# Designing a minibinder against a RimJ/RimL family N-acetyltransferase

The target was a RimJ/RimL family protein N-acetyltransferase from Microbacteriaceae, or possibly one domain of it.

Target sequence: MAVPFRGRGLLTEAAHAVVEFGFDSAPAGLGLVRIEWHAYAGNVASARVARRVGFHFEGTLRLGAAGRNGREDDWVAGMLVGDREKSPAWSILP

Its site combined a largely nonpolar helical surface, running from L10 to F21, with a loop bearing L30 and an exposed strand around E36 and H38. The starting design, a 64-residue minibinder, met it with its first helix and a β-sheet, whose fourth strand paired with the target's strand.

Starting binder: MEFFFANLRKVYAALSSSGVAILADTDSRDRPVFYFAGGAAIIPELRKDPDGSYTLRMSIEVPD

The two are predicted to dock like this:
Amino acid sequence: MAVPFRGRGLLTEAAHAVVEFGFDSAPAGLGLVRIEWHAYAGNVASARVARRVGFHFEGTLRLGAAGRNGREDDWVAGMLVGDREKSPAWSILP
Amino acid sequence: MEFFFANLRKVYAALSSSGVAILADTDSRDRPVFYFAGGAAIIPELRKDPDGSYTLRMSIEVPD
């Protein structure tokens, strides 16, 4: 019934796959302990996907990203190997 | 970096076999991008930190 969002569900699943590859032990993966998501502040659609994936919002880096027309604020979220809990509420999202 | 790219291609192949993922493309910076129908993208970036460890950073682009 909610067919219109099938493609967005696949985006979340694909992001999960990249995260799992990052965390999986060598040689299957990269054996990382931490993965980060970044976006220019205001990119709420990207932030919603990152929250669904399981990233934990960590803050806004003031002018932390270089943009085409100058520096922009950078939203940062992180995920740690072993995180199994739903991400907490994100202050930048309703 | 060659190891990272080779392994990301394996991730791309697995995603393509299960659905709608559109090919990874190499830009002028030799970085993979996973494009999807409708304009969505995942852009992973692996950076080597000064202590020899790696940080994986990703951007997730969602079209309107």
């Amino acid at each position: 019934m909610a067919v219109p969002f099938r493609g967005r569900g696949l985006l979340t699943e694909a992001a999960h796959a990249v995260v799992e590859f990052g965390f999986d032990s060598a040689p299957a993966g990269l054996g990382l302990v931490r993965i980060e998501w970044h976006a220019y502040a205001g990119n709420v659609a990207s932030a919603r996907v990152a929250r669904r994936v399981g990233f934990h919002f960590e803050g806004t880096l003031r002018l932390g990203a270089a943009g085409r027309n100058g520096r922009e604020d950078d939203w940062v979220a992180g995920m740690l190997v072993g995180d199994r809990e739903k991400s907490p509420a994100w202050s930048i999202l309703p | 970096m060659e190891f990272f790219f080779a392994n990301l291609r394996k991730v791309y192949a697995a995603l393509s076999s299960s659905g709608v993922a559109i090919l990874a493309d190499t830009d002028s910076r030799d970085r993979p991008v996973f494009y999807f129908a409708g304009g969505a993208a995942i852009i992973p970036e692996l950076r080597k930190d000064p202590d020899g460890s790696y940080t994986l950073r990703m951007s997730i682009e969602v079209p309107d």

All structures and binding effects here are model predictions, and experiments might tell a different story. Every substitution is in the binder, and each variant was compared with the working design, the best one up to that point.

## 1. N7→M / S59→R

Computed binding went up with N7→M / S59→R. On the binder's helix, methionine kept the contact with target F21 and also reached V18. On the fourth strand, arginine lay against target H38, which serine had only grazed, and formed a salt bridge with D74. The pose shifted too, so neither substitution could take sole credit. This became the working design.

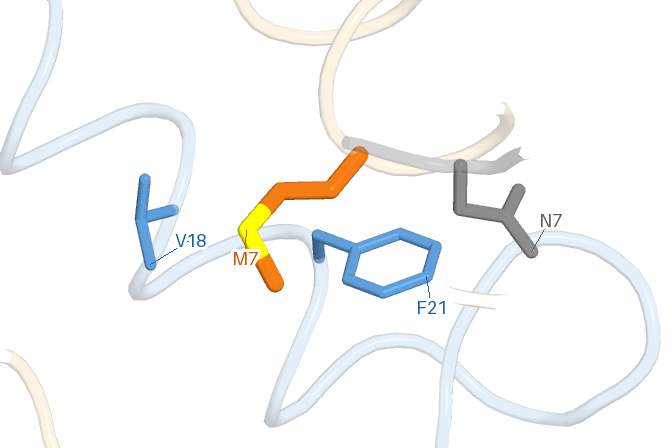
N7→M near target V18 and F21, with the old binder laid onto the new pose, the old side chain gray, the new one orange and target residues blue. Each close-up shows one of several predicted models, with close polar atoms joined by dashes; the text counts only contacts that most of the models share.

## 2. L46→I

L46→I left predicted binding about the same. Both isomers touched target L30 from the third strand, suggesting that either nonpolar shape would serve. The working design kept leucine.

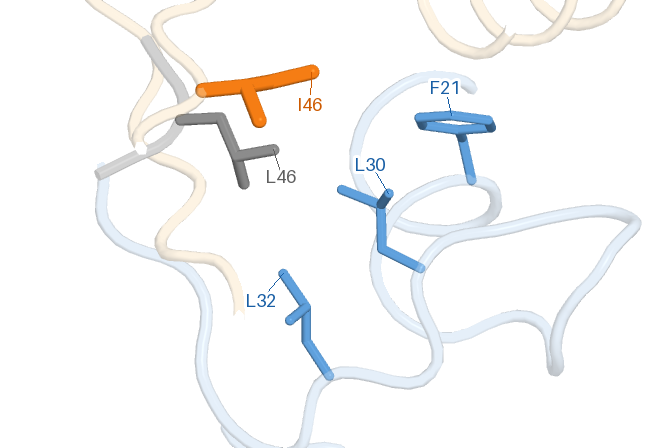
L46→I beside target F21, L30 and L32.

## 3. L15→F / M58→L

The prediction hardly moved for L15→F / M58→L. Phenylalanine added target A14 to the helix's contacts with L10 and E13. Leucine at 58 retained target V18 and the strand pairing, but traded A15 and F55 for I35. This looked like an even exchange of nonpolar contacts, and neither was kept.

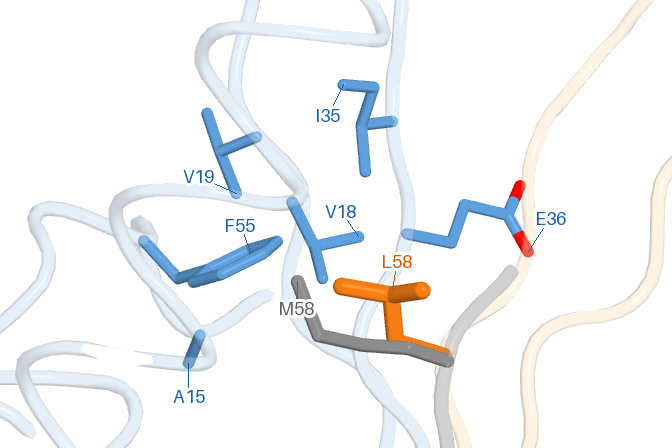
M58→L among target A15, V18, I35 and F55.

## 4. A6→I / L15→I

A6→I / L15→I came out roughly level. Isoleucine at 6 met target F21 just as alanine had, and the one at 15 picked up target A14, while binder K10 lost its salt bridge to target E20. The pair was set aside.

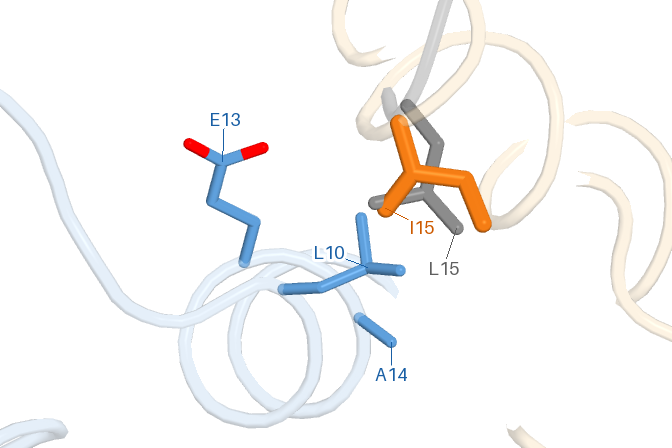
L15→I next to target L10, E13 and A14.

## 5. A6→V / A37→V

With A6→V / A37→V, expected binding was again little changed. Valine at 6 stayed against target F21, and valine at 37, in a loop, found no lasting partner. Extra nonpolar bulk seemed to offer little here, and both alanines stayed.

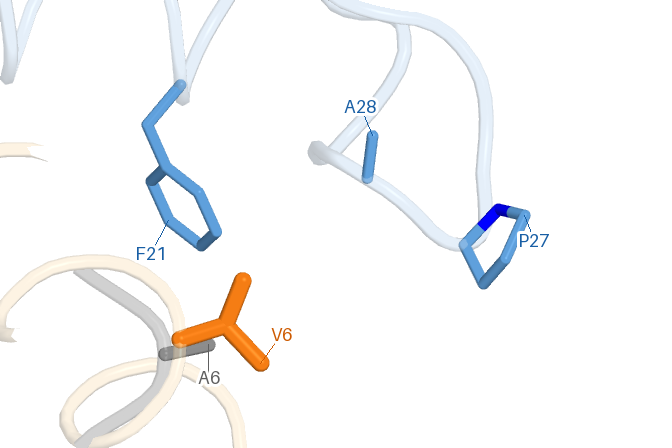
A6→V near target F21, P27 and A28.

## 6. K10→R

The K10→R variant was predicted to bind more tightly. Lysine on the binder's helix had already bridged to target E20 and D24. Arginine kept those bridges and the F21 contact, but no longer touched A17. The contacts alone did not explain the gain, though arginine's broad guanidinium group may engage carboxylates better. R10 joined the working design.

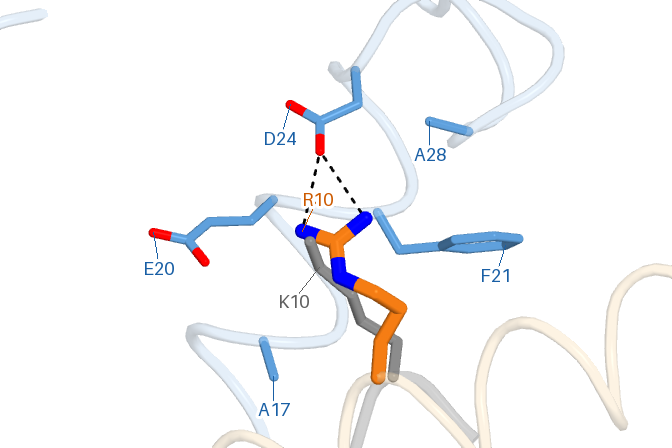
K10→R with target A17, E20, F21 and D24.

## 7. L56→V

Computed binding went down with L56→V. Valine still touched target L32 and I35 and held the backbone hydrogen bonding to E36, but neighboring binder R57 lost its salt bridge with that glutamate. The shorter side chain may have filled the space less well. Leucine stayed.

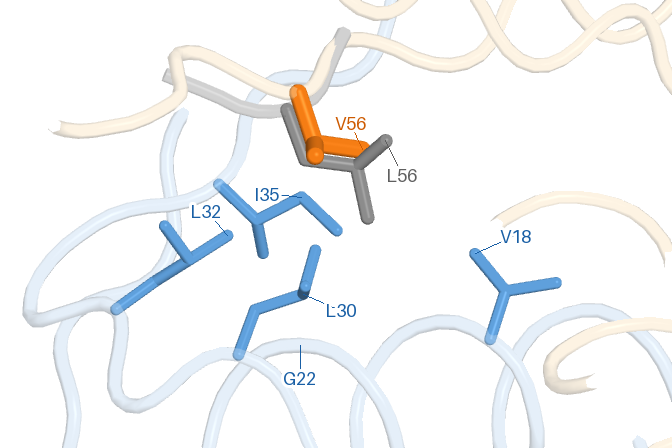
L56→V facing target V18, L30, L32 and I35.

## 8. F36→S

F36→S came out behind in the prediction. From the second strand, phenylalanine had covered target L11 and A14, whereas serine merely brushed L10. A small polar residue probably left this nonpolar patch poorly covered, and the substitution was dropped.

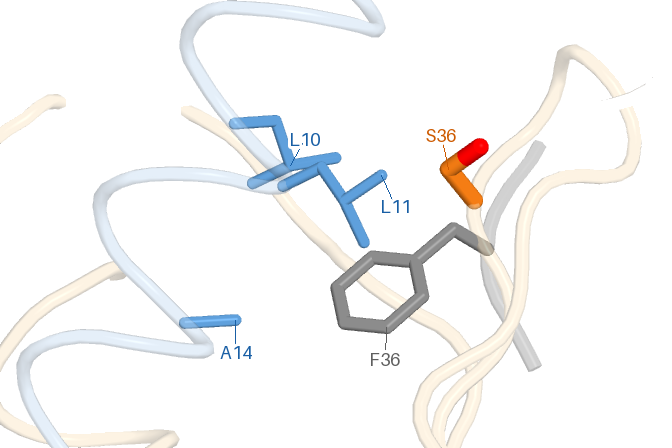
F36→S opposite target L10, L11 and A14.

## 9. M58→Q / I60→N

M58→Q / I60→N was expected to be a far weaker binder, and was discarded. Glutamine kept methionine's neighbors and added a hydrogen bond to the backbone of target A15. Asparagine held on to target W37 but lost L11. The strand pairing survived, so the likely cost was burying polar amides in nonpolar surroundings, though their separate shares were unknown.

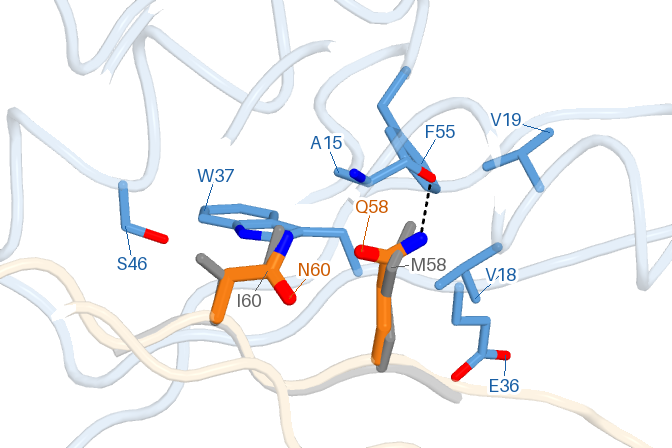
M58→Q / I60→N among target A15, V18, W37, S46 and F55.

## 10. V20→F / I60→L

V20→F / I60→L made no clear difference to computed binding. Phenylalanine, in a binder loop, touched target L10 as valine had. Leucine at 60 kept target L11 and W37 and also nestled against S46 and V49. Wider contact did not give the pair an advantage, and it was not adopted.

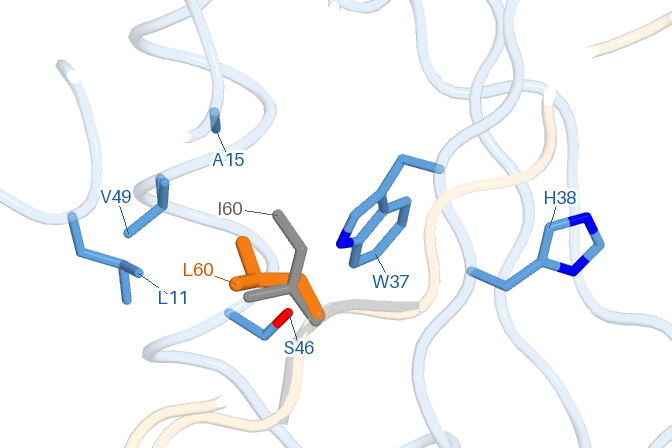
I60→L surrounded by target L11, W37, S46 and V49.

## 11. A14→Y / R59→S

The A14→Y / R59→S variant was predicted to bind more weakly. Tyrosine rested on target E13 and A17, which alanine had scarcely reached. Serine, however, gave up the salt bridge to target D74 and most contact with H38, and binder I60 lost its backbone bond to H38. Losses along the strand plausibly outweighed the helix's gain, and neither substitution was kept.

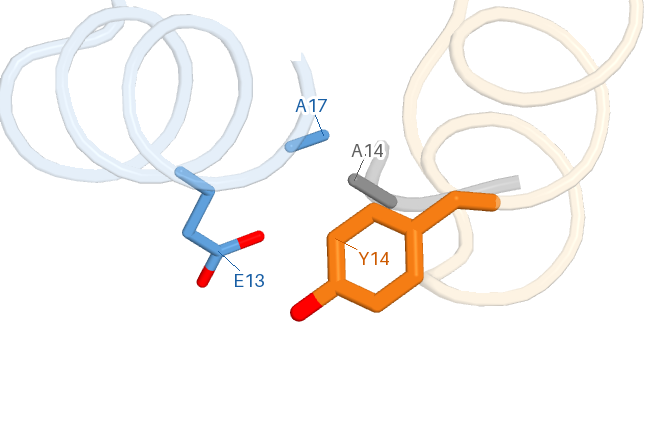
A14→Y beside target E13 and A17.

## 12. M7→Y / L56→K

M7→Y / L56→K fell far behind in the prediction. The complex could not be modelled reliably, so there were no new contacts to read. Methionine had touched target V18 and F21, and leucine L32 and I35. A bulky ring or a buried charge could each have disrupted those nonpolar spots. The working design stood.

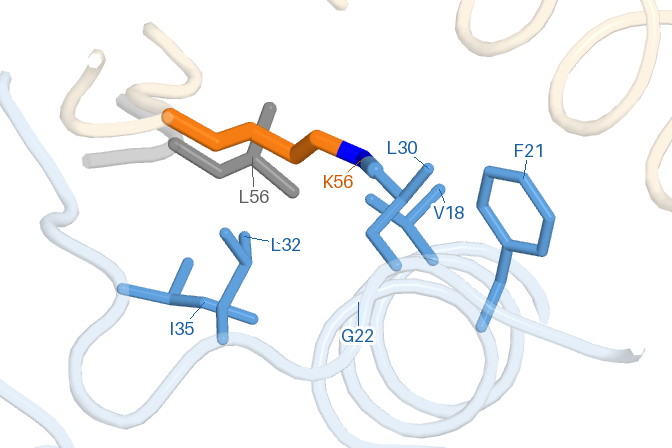
L56→K with target V18, F21, L30, L32 and I35.

## 13. L15→N / R59→M

Computed binding dropped for L15→N / R59→M. Asparagine replaced leucine's packing against target L10 and E13 with a hydrogen bond to the L10 backbone. Methionine moved to target Y40, leaving H38 and the D74 salt bridge. As in variant 11, removing R59 accompanied a decline, although the other substitution might have contributed. Both were rejected.

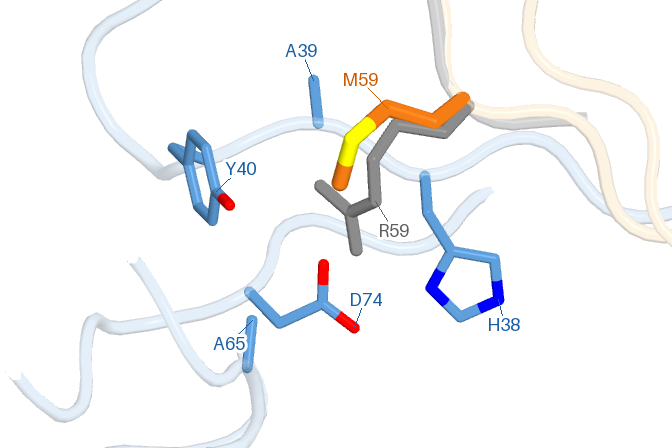
R59→M near target H38, Y40 and D74.

## 14. A6→R / I60→L

A6→R / I60→L came out ahead in the prediction. Arginine kept the contact with target F21 and hydrogen-bonded to the backbone of loop residues P27 and G29, which a nonpolar side chain cannot do. Leucine again added packing against target S46 and V49. Variant 10 had shown no gain with that leucine, which hinted at arginine as the cause, but neither was tried alone. Both entered the working design.

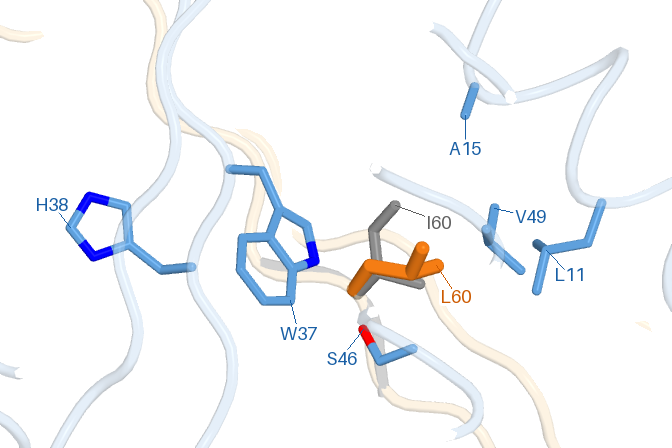
I60→L amid target L11, W37, S46 and V49.

## 15. F3→R / R47→V

F3→R / R47→V was expected to be a weaker binder. Arginine at the start of the helix made fuller contact with target L30, but valine on the third strand could not replace R47's salt bridge to target E36. Binder R6 and R57 also lost hydrogen bonds, to target G29 and H38 respectively. These polar losses may explain the result, and the pair was dropped.

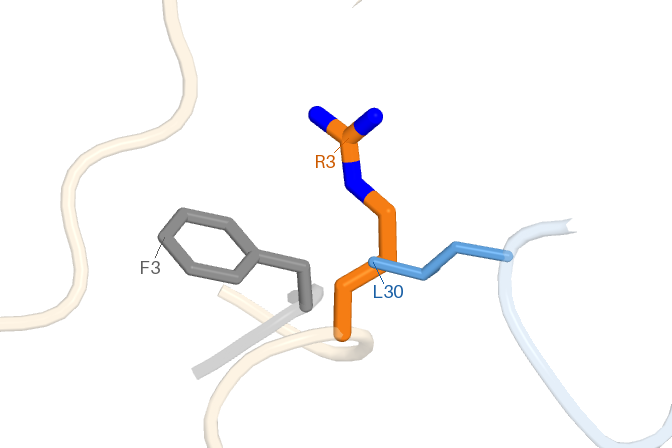
F3→R next to target L30.

## 16. V11→I / V62→P

Predicted binding held about steady with V11→I / V62→P. Isoleucine extended the helix's reach from target A14 to V18. Proline, in the binder's tail, gained target L11 and V49 but, lacking an amide hydrogen, lost the backbone bond to N43. Gains and losses apparently balanced, and both valines stayed.

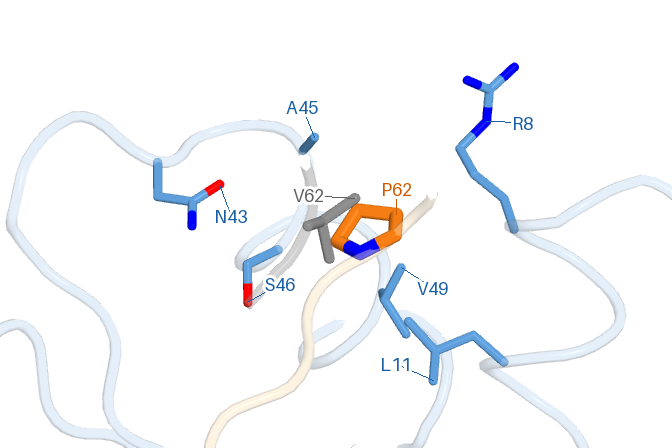
V62→P near target L11, N43, A45, S46 and V49.

## 17. F36→L / M58→L

F36→L / M58→L finished about even in the prediction, and was not adopted. Unlike serine, leucine at 36 still covered target L11 and A14, suggesting that nonpolar bulk mattered more than an aromatic ring. Leucine at 58 again exchanged target A15 and F55 for I35.

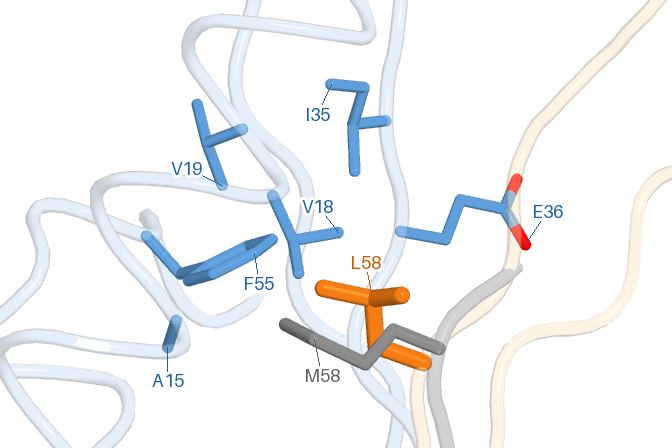
M58→L beside target A15, V18, I35 and F55.

## What the predictions favor

The best design was variant 14, carrying A6→R / N7→M / K10→R / S59→R / I60→L. It was predicted to bind far more tightly than the starting design, with a confidently modelled interface.

Final binder: MEFFFRMLRRVYAALSSSGVAILADTDSRDRPVFYFAGGAAIIPELRKDPDGSYTLRMRLEVPD

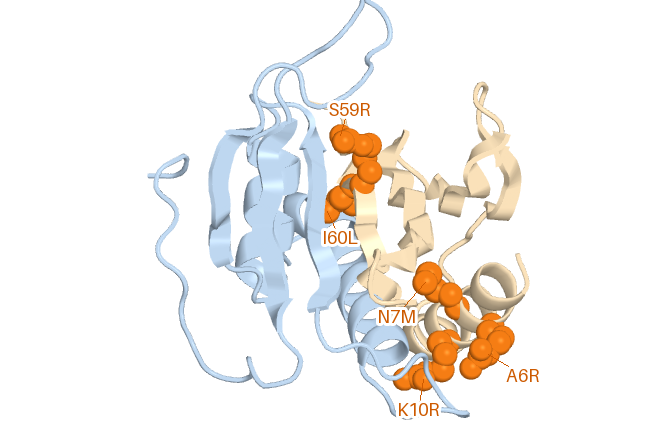
The whole final complex, with the target pale blue, the binder pale orange and side chains that differ from the start shown as orange spheres.

The predictions favored a binder strand paired with target E36 and H38, with nonpolar side chains at binder positions 56, 58 and 60 facing target I35, V18 and W37. Leucine suited 56, methionine or leucine 58, and leucine or isoleucine 60. Beside them, phenylalanine or leucine at 36 covered target L11 and A14, and methionine at 7 met V18 and F21.

Around this core, the favored designs carried arginines with specific partners: binder R10 with the target's acidic E20 and D24 patch, R47 and R57 with E36, R59 with D74, and R6 with the backbone of P27 and G29. Only R10 was tested on its own.

The predictions argued against shrinking binder L56, placing polar or charged side chains in the nonpolar core, and giving up the salt bridges from R47 or R59. Swapping one aliphatic residue for another, or adding nonpolar bulk at the rim, generally brought no computed gain.